A nanobody against a helical face of a DUF5082 family protein

The target is a DUF5082 family protein from Thermocaproicibacter melissae, possibly a single domain of it: MLLSWLYERIHEIEREIQRLKNQNQQYRQKIRQIEKIYDKMQSAKRSLIAQKNDLSSFSNESLPNWKGHLHTTEFVNPVQQWLVSSSYPQVIRQVDANMDALNDAKTDYENRILHNYGIIGDLAARINSLENEIENQLN

The starting binder is a nanobody of 117 residues: QVQLQESGGGLVQPGGSLRLSCAASGSDFILSYMGWYRQAPGKQRELVAAIIRSGATVYADSVKGRFTISRDNAKNTVYLQMNSLKPEDTAVYYCTAFSNEDEDFYWGQGTQVTVSS

Here is the predicted structure of the unmutated complex.
């Protein structure tokens, strides 16, 4: 087998390896973007829970100058029933669903990266075999 | 520069178990991919199992359910637990790792696994 053919084959394989490395770098960039968004959503979720808890505590407190039936029926009960028990939990559940979708997308990119590294490893092993053939012909 | 050192190979009877280890050493580096290849006499080197830093894994079909890959990121070490070994698993097992800094693969020198009745 001609040495020029062996070198040409190695260069062809090296180009394919570089293409796959570039693709994996793009996937890693997407994963970093997903992780940043996930962290922001997690922080937003913690803030929503804290706001819900603050509102629940505030609506249950007696104000020194505002007490009685109107305070209870017009302020405390509607805040507890609508905002604390319905609206905040509804938004928190949507944030959780979006965070789950981000984790699924990250897993998909991780699997693509693993697949490509498998191919790159196989191609690298093929280059080693071709380099050994060249070494044998030069000796 | 990354140096890989395999250990844990040996002779075992069919149905037996072995645990391979591969420790990476050298300059500070991030190993985004670590894995195991094997080469039987007269055959090409083939992938056995691989793992990325997040813990996501891939296995060759011939070893699924019998082999388990894991890694310790703090030690830069990858492990291959091989159960239910068959004579067909006889090969030299090579550790490999991909360095983000070098954008290249490194290979160990290999450890012999022989499964023989």

The site is a helical surface comprising target K21 and R28 and the stretch from E110 to N128. Residues are numbered sequentially along each chain, without an antibody numbering scheme. All structures here are models, and every effect on binding is predicted from them rather than measured. Each trial mutates the parent sequence, meaning the best design so far. The first parent is the starting binder, which the model cannot place on the target with confidence.

Trial 1 makes F98Q in the binder's CDR3, and the mutation is disfavored by the calculation. An aromatic ring gives way to a polar amide. Neither version has a reliable pose, so no particular contact can be blamed.

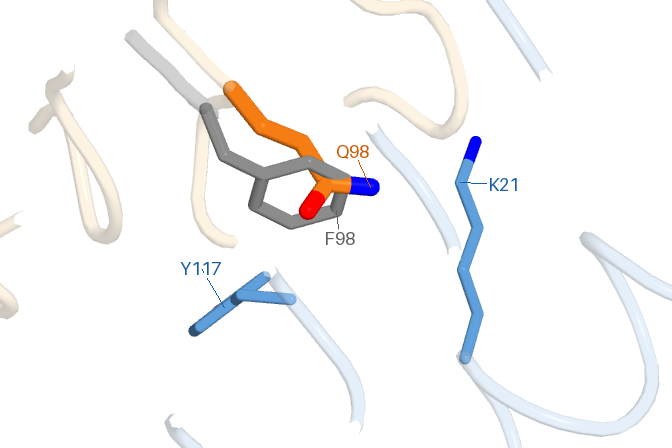
F98Q near target K21 and Y117, with the old side chain gray, the new one orange and target residues blue, as in all close-ups. The close-ups each come from a single predicted structure, whose polar contacts are dashed; the discussion ignores those that don't recur across predictions.

Trial 2 combines Y33F in CDR1 with F98R, and predicted binding is weaker. One mutation removes a hydroxyl and the other puts a positive charge in place of a ring. The placement stays uncertain, and their effects cannot be separated.

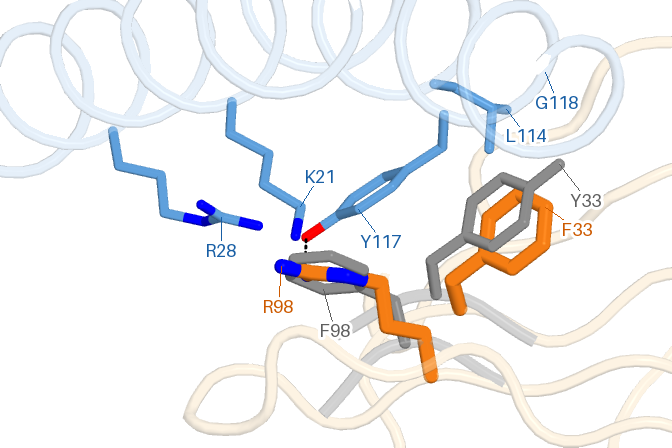
Y33F and F98R with target K21, R28, L114, Y117 and G118.

In trial 3, S54Y in CDR2 and E103F in CDR3 together come out behind in the prediction. Both install aromatic rings, which can bury considerable surface when they find a partner, but no dependable pose emerges.

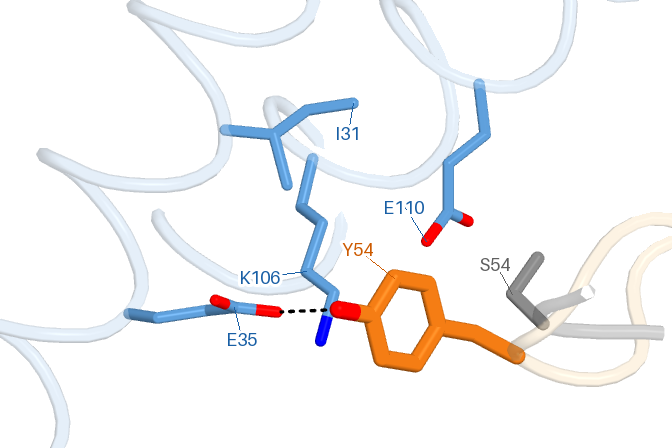
S54Y with target I31, E35, K106 and E110.

Trial 4 tests I52V in CDR2, which is predicted to be damaging. Valine keeps the branch at isoleucine's beta carbon and is one carbon shorter. The binder remains unsettled, leaving no contacts to explain the decline.

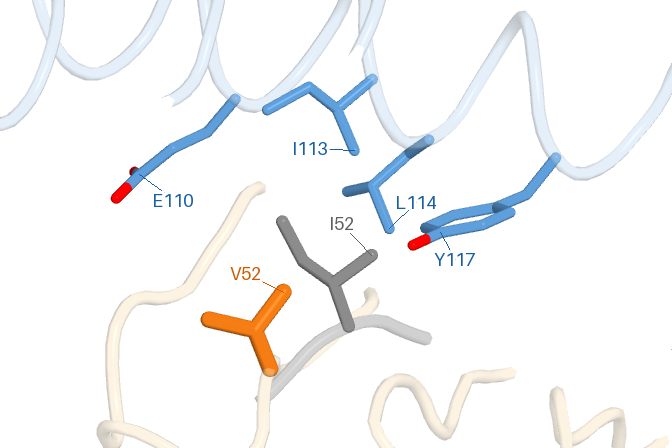
I52V with target E110, I113, L114 and Y117.

Trial 5 pairs Y33R with T57E, and the calculation disfavors the pair. CDR1 gains a positive charge and CDR2 a negative one, with no trustworthy pose to show a partner for either. The starting binder remains the parent sequence.

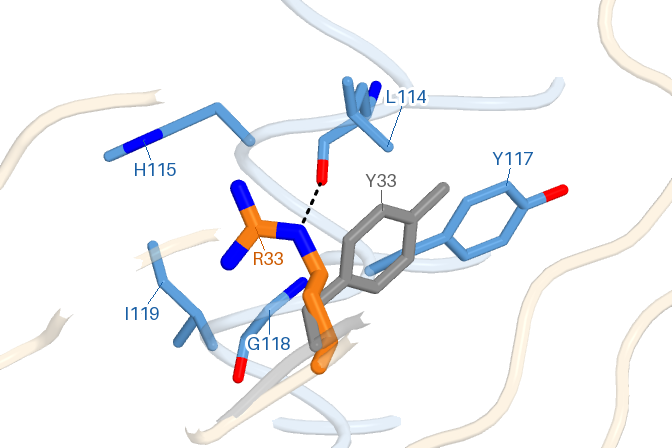
Y33R, with the old binder laid onto the new pose, near target L114, H115, Y117, G118 and I119.

Trial 6 introduces I52L and N100D, and predicted binding is much stronger. The binder now takes up a defined position. L52 lies against target E110, I113, L114 and Y117, while D100 in CDR3 only grazes target R28 and Y117. Leucine has the same atoms as isoleucine but branches one carbon farther from the backbone, which may let it settle among these largely nonpolar side chains. Its fuller contact suggests the larger role, although this trial cannot divide the credit. Both mutations enter the parent sequence.

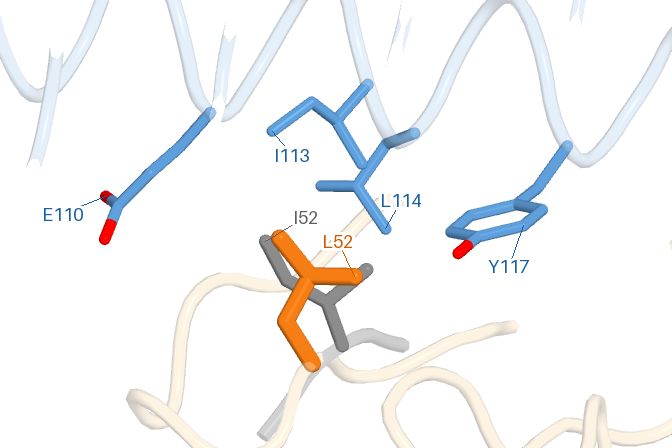
I52L with target E110, I113, L114 and Y117.

Trial 7 makes L52Y and F98Y, and the modelled interface deteriorates sharply. In the parent, L52 occupies the patch around target I113 and L114, and F98 rests against target K21 and Y117. With the two tyrosines, the pose is no longer reliable. A ring may be too bulky at position 52, but the added hydroxyl at 98 could also contribute.

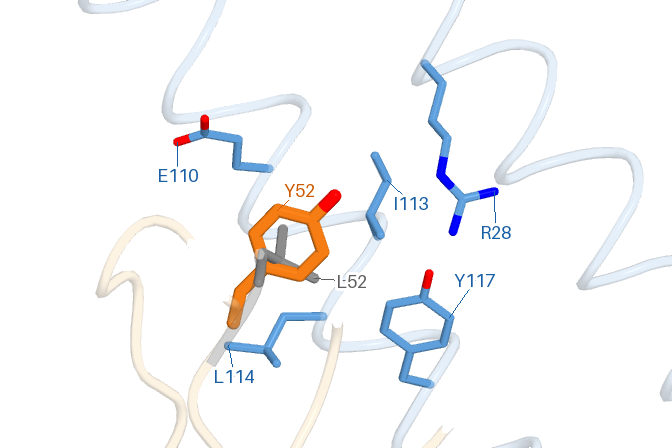
L52Y with target R28, E110, I113, L114 and Y117.

In trial 8, D100Q and F105W, both in CDR3, come out far behind in the prediction. W105 keeps the contacts of F105 with target Y117 and I120 and extends to G121 and A124. Q100 still brushes target R28 but has no negative charge to complement it, and it loses touch with Y117. The lost charge or the larger ring could be responsible. Either way, touching more of the target does not ensure stronger predicted binding.

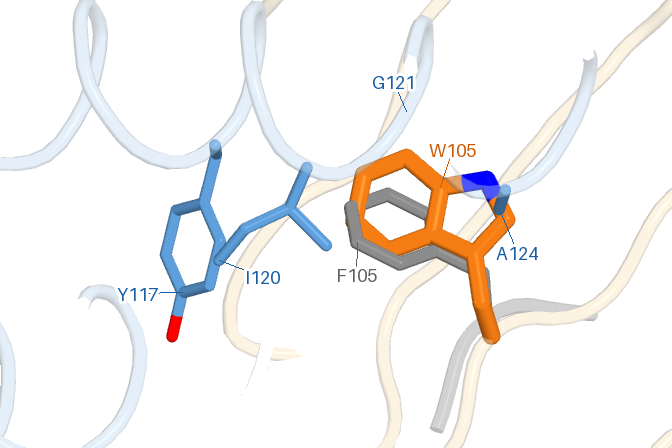
F105W with target Y117, I120, G121 and A124.

Trial 9 combines L52K, S54Y and F98D, a set strongly disfavored by the calculation. Charges replace the nonpolar side chains that flank target Y117, and tyrosine replaces a serine that hydrogen-bonds to target E110. The binder loses its defined placement. Burying a charge carries a cost in lost hydration, which may explain part of this result.

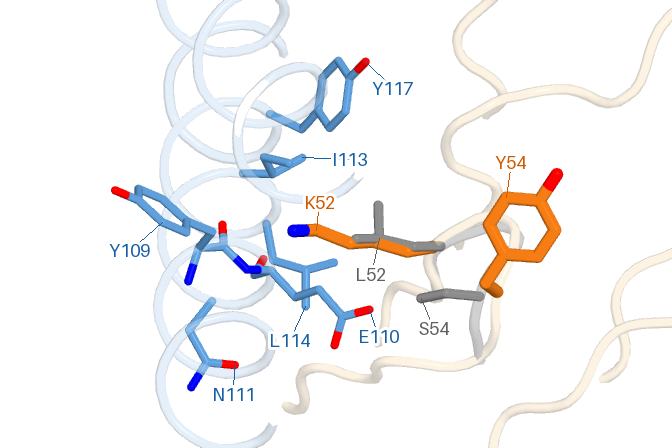
L52K and S54Y, laid onto the earlier design's pose, with target E110, I113, L114 and Y117.

Trial 10 makes L52T alone, and predicted binding is much weaker. Leucine's contacts with target E110, I113, L114 and Y117 give way to an uncertain pose. This isolates position 52 as one on which the parent depends. Threonine is shorter, beta-branched and partly polar, so it probably cannot cover the same patch.

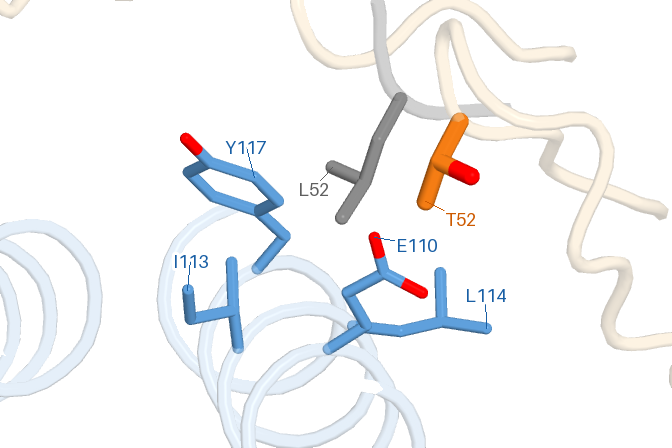
L52T with target E110, I113, L114 and Y117.

Trial 11 pairs A50M in CDR2 with F98R, and the combination is predicted to be highly damaging. The parent's A50 only skims target L114, while F98 meets K21 and Y117. The variant has no dependable pose. Methionine may need more room than is available, and arginine would bring a positive charge toward the target's lysine.

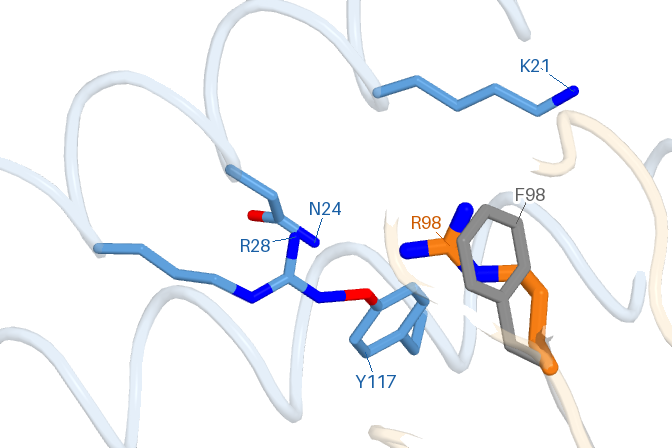
F98R, laid onto the earlier design's pose, with target K21, N24, R28 and Y117.

In trial 12, S32W and Y33W in CDR1, together with E103N, come out behind in the prediction. W32 trades the serine's hydrogen bond to target Y117 for packing against R28, I113 and Y117. W33 keeps contact with Y117 but gives up L114, and N103 preserves a backbone hydrogen bond to target K21. The binder's F105 also shifts from Y117 toward G121. Adjacent tryptophans may crowd the area around Y117, though no mutation is isolated.

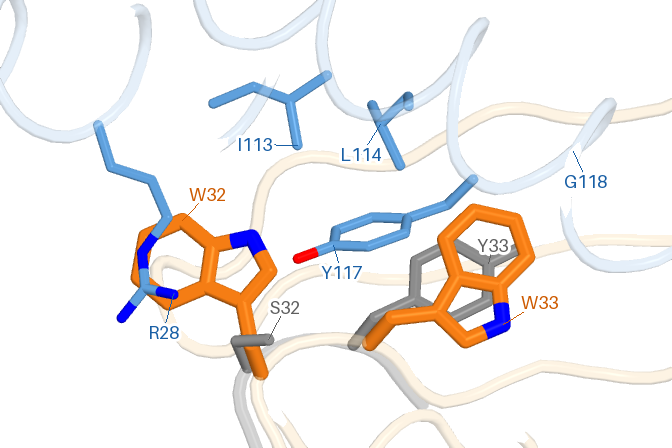
S32W and Y33W with target R28, I113, L114, Y117 and G118.

Trial 13 makes the binder mutations D28N in CDR1 and V58S in CDR2, and the calculation favors them. Binder residue 28 has no persistent target contact in either form, and S58 sits against target L114 as valine did. The contacts therefore do not explain the gain. Both mutations are carried into the parent sequence.

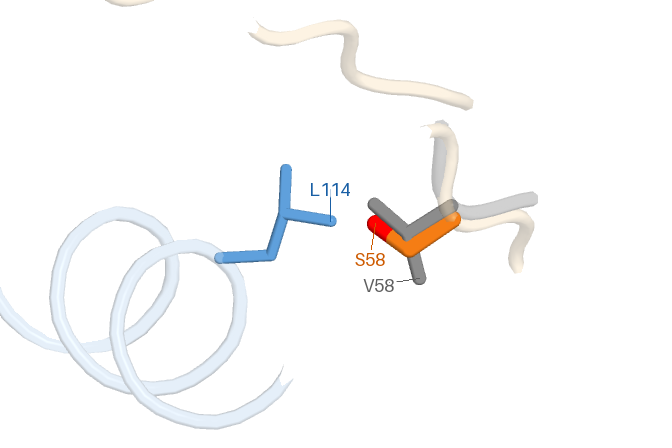
V58S with target L114.

Trial 14 changes I51M, L52I and A56E in CDR2, and the modelled interface deteriorates markedly. In the parent, I51 lightly touches target L114, L52 covers the nonpolar patch, and A56 lies against target E110. The variant cannot be placed with confidence. Beta branching returns at 52 and a negative charge is introduced where it would face E110, either of which could upset the fit.

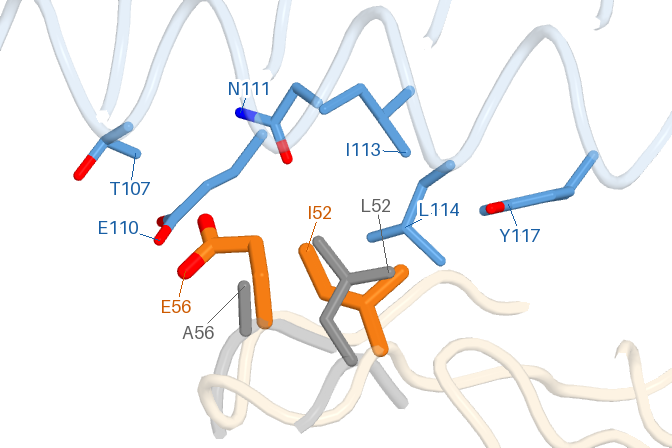
L52I and A56E with target T107, E110, N111, I113, L114 and Y117.

Trial 15 combines S32P, E103Q and F105V, and the set is predicted to be advantageous. P32 gives up the hydrogen bond to target Y117 and retains only a glancing contact. Q103 keeps the backbone hydrogen bond to target K21, which needs no side-chain charge. V105 leaves Y117 and I120 and nestles against target A124. Elsewhere, D100 forms a salt bridge with target R28, although binder R53 also comes near that like charge. A stiffer CDR1 or a smaller residue at 105 may let the loops settle differently, but the credit is shared. All three mutations join the parent sequence.

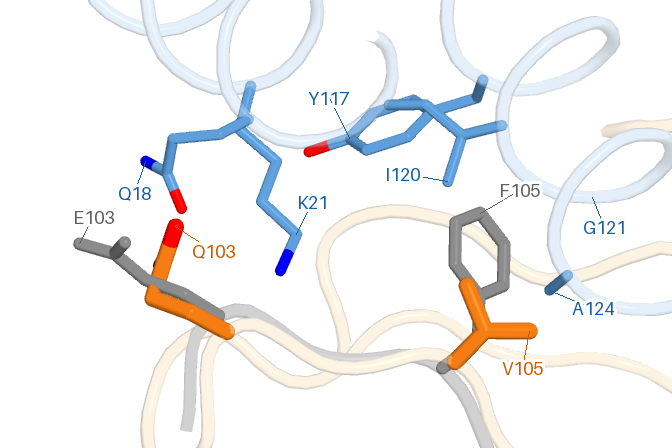
F105V and E103Q with target Q18, K21, Y117, I120, G121 and A124.

Trial 16 makes Y33W alone, and the modelled interface improves. Tyrosine touched target L114 and Y117, whereas tryptophan rests on Y117 only, and the binder's framework W107 gains contact with target A125. The broader ring may suit Y117 and slightly adjust how the binder sits. The same mutation belonged to the disfavored set in trial 12, so its companions or the earlier parent probably account for that result. W33 is retained.

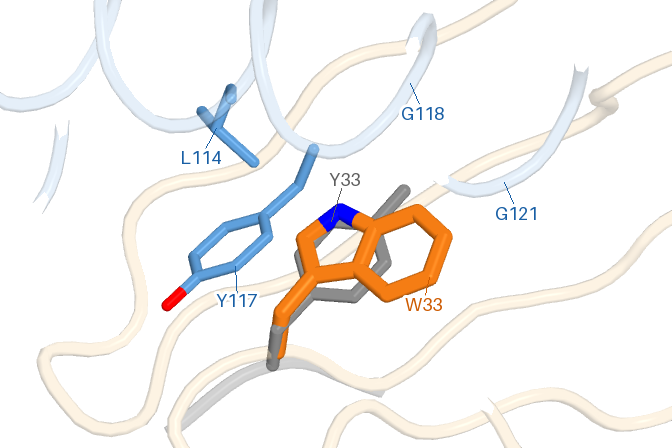
Y33W with target L114, Y117, G118 and G121.

In trial 17, L52I and F98L give much weaker predicted binding. The binder still has a defined pose, but I52 keeps target E110, L114 and Y117 while missing I113, and L98 keeps Y117 while missing K21. Both replacements are hydrophobic, which suggests that shape and reach matter at one or both positions.

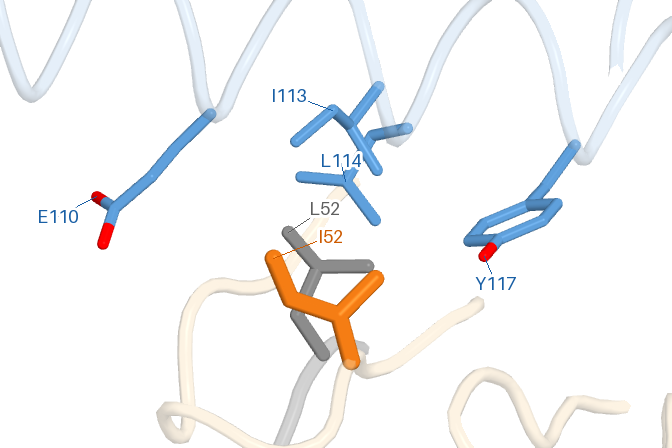
L52I with target E110, I113, L114 and Y117.

Trial 18 pairs P32I with L52R, and the variant falls far behind in the prediction. The parent's P32 makes only light contact with target R28 and Y117, while L52 fills its patch. The pose becomes unreliable. Arginine could in principle pair with target E110, but like lysine it seems ill suited to the surface of I113 and L114. The loss of proline may add to the damage.

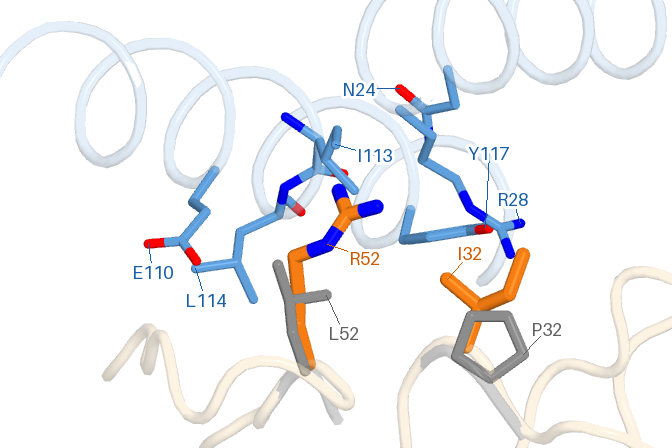
L52R and P32I, laid onto the earlier design's pose, with target N24, R28, E110, I113, L114 and Y117.

The best design overall comes from trial 16 and carries D28N, S32P, Y33W, I52L, V58S, N100D, E103Q and F105V. It has a confidently modelled interface and much stronger predicted binding than the start.

Its sequence is: QVQLQESGGGLVQPGGSLRLSCAASGSNFILPWMGWYRQAPGKQRELVAAILRSGATSYADSVKGRFTISRDNAKNTVYLQMNSLKPEDTAVYYCTAFSDEDQDVYWGQGTQVTVSS

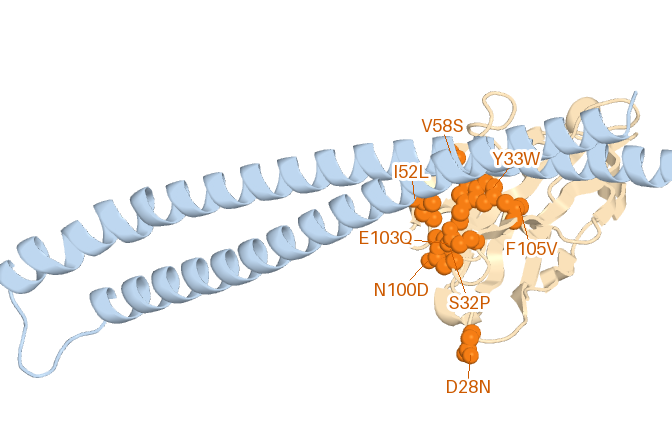
The whole final complex, with the target pale blue, the binder pale orange and side chains that differ from the start as orange spheres.

The predictions favor a binder that surrounds target Y117 with well-fitted nonpolar side chains. Leucine at 52 is the best-supported choice, spanning target E110, I113, L114 and Y117. Tryptophan at 33 is favored over tyrosine when tested alone. Phenylalanine at 98 reaches both K21 and Y117, and every variant that replaces it comes out behind, though usually with other mutations present.

Around this core, the favored design keeps small residues in CDR2, with S54 hydrogen-bonding to target E110, A56 lying against E110, and S58 against L114. In CDR3, an acidic D100 complements target R28, the backbone at 103 bonds to K21, and a compact V105 meets A124. The framework also takes part. Y37 rests on target G121 and hydrogen-bonds to D122 and to the backbone of G118 and D122, while W107 meets A125, although neither binder residue is tested by mutation.

The predictions argue against beta-branched, aromatic or charged residues at 52 and against giving up the phenylalanine at 98. More tentatively, since these changes appear only in combinations, they disfavor bulky residues at 32, 50, 54 and 105, an acid at 56 facing target E110, and loss of the negative charge at 100.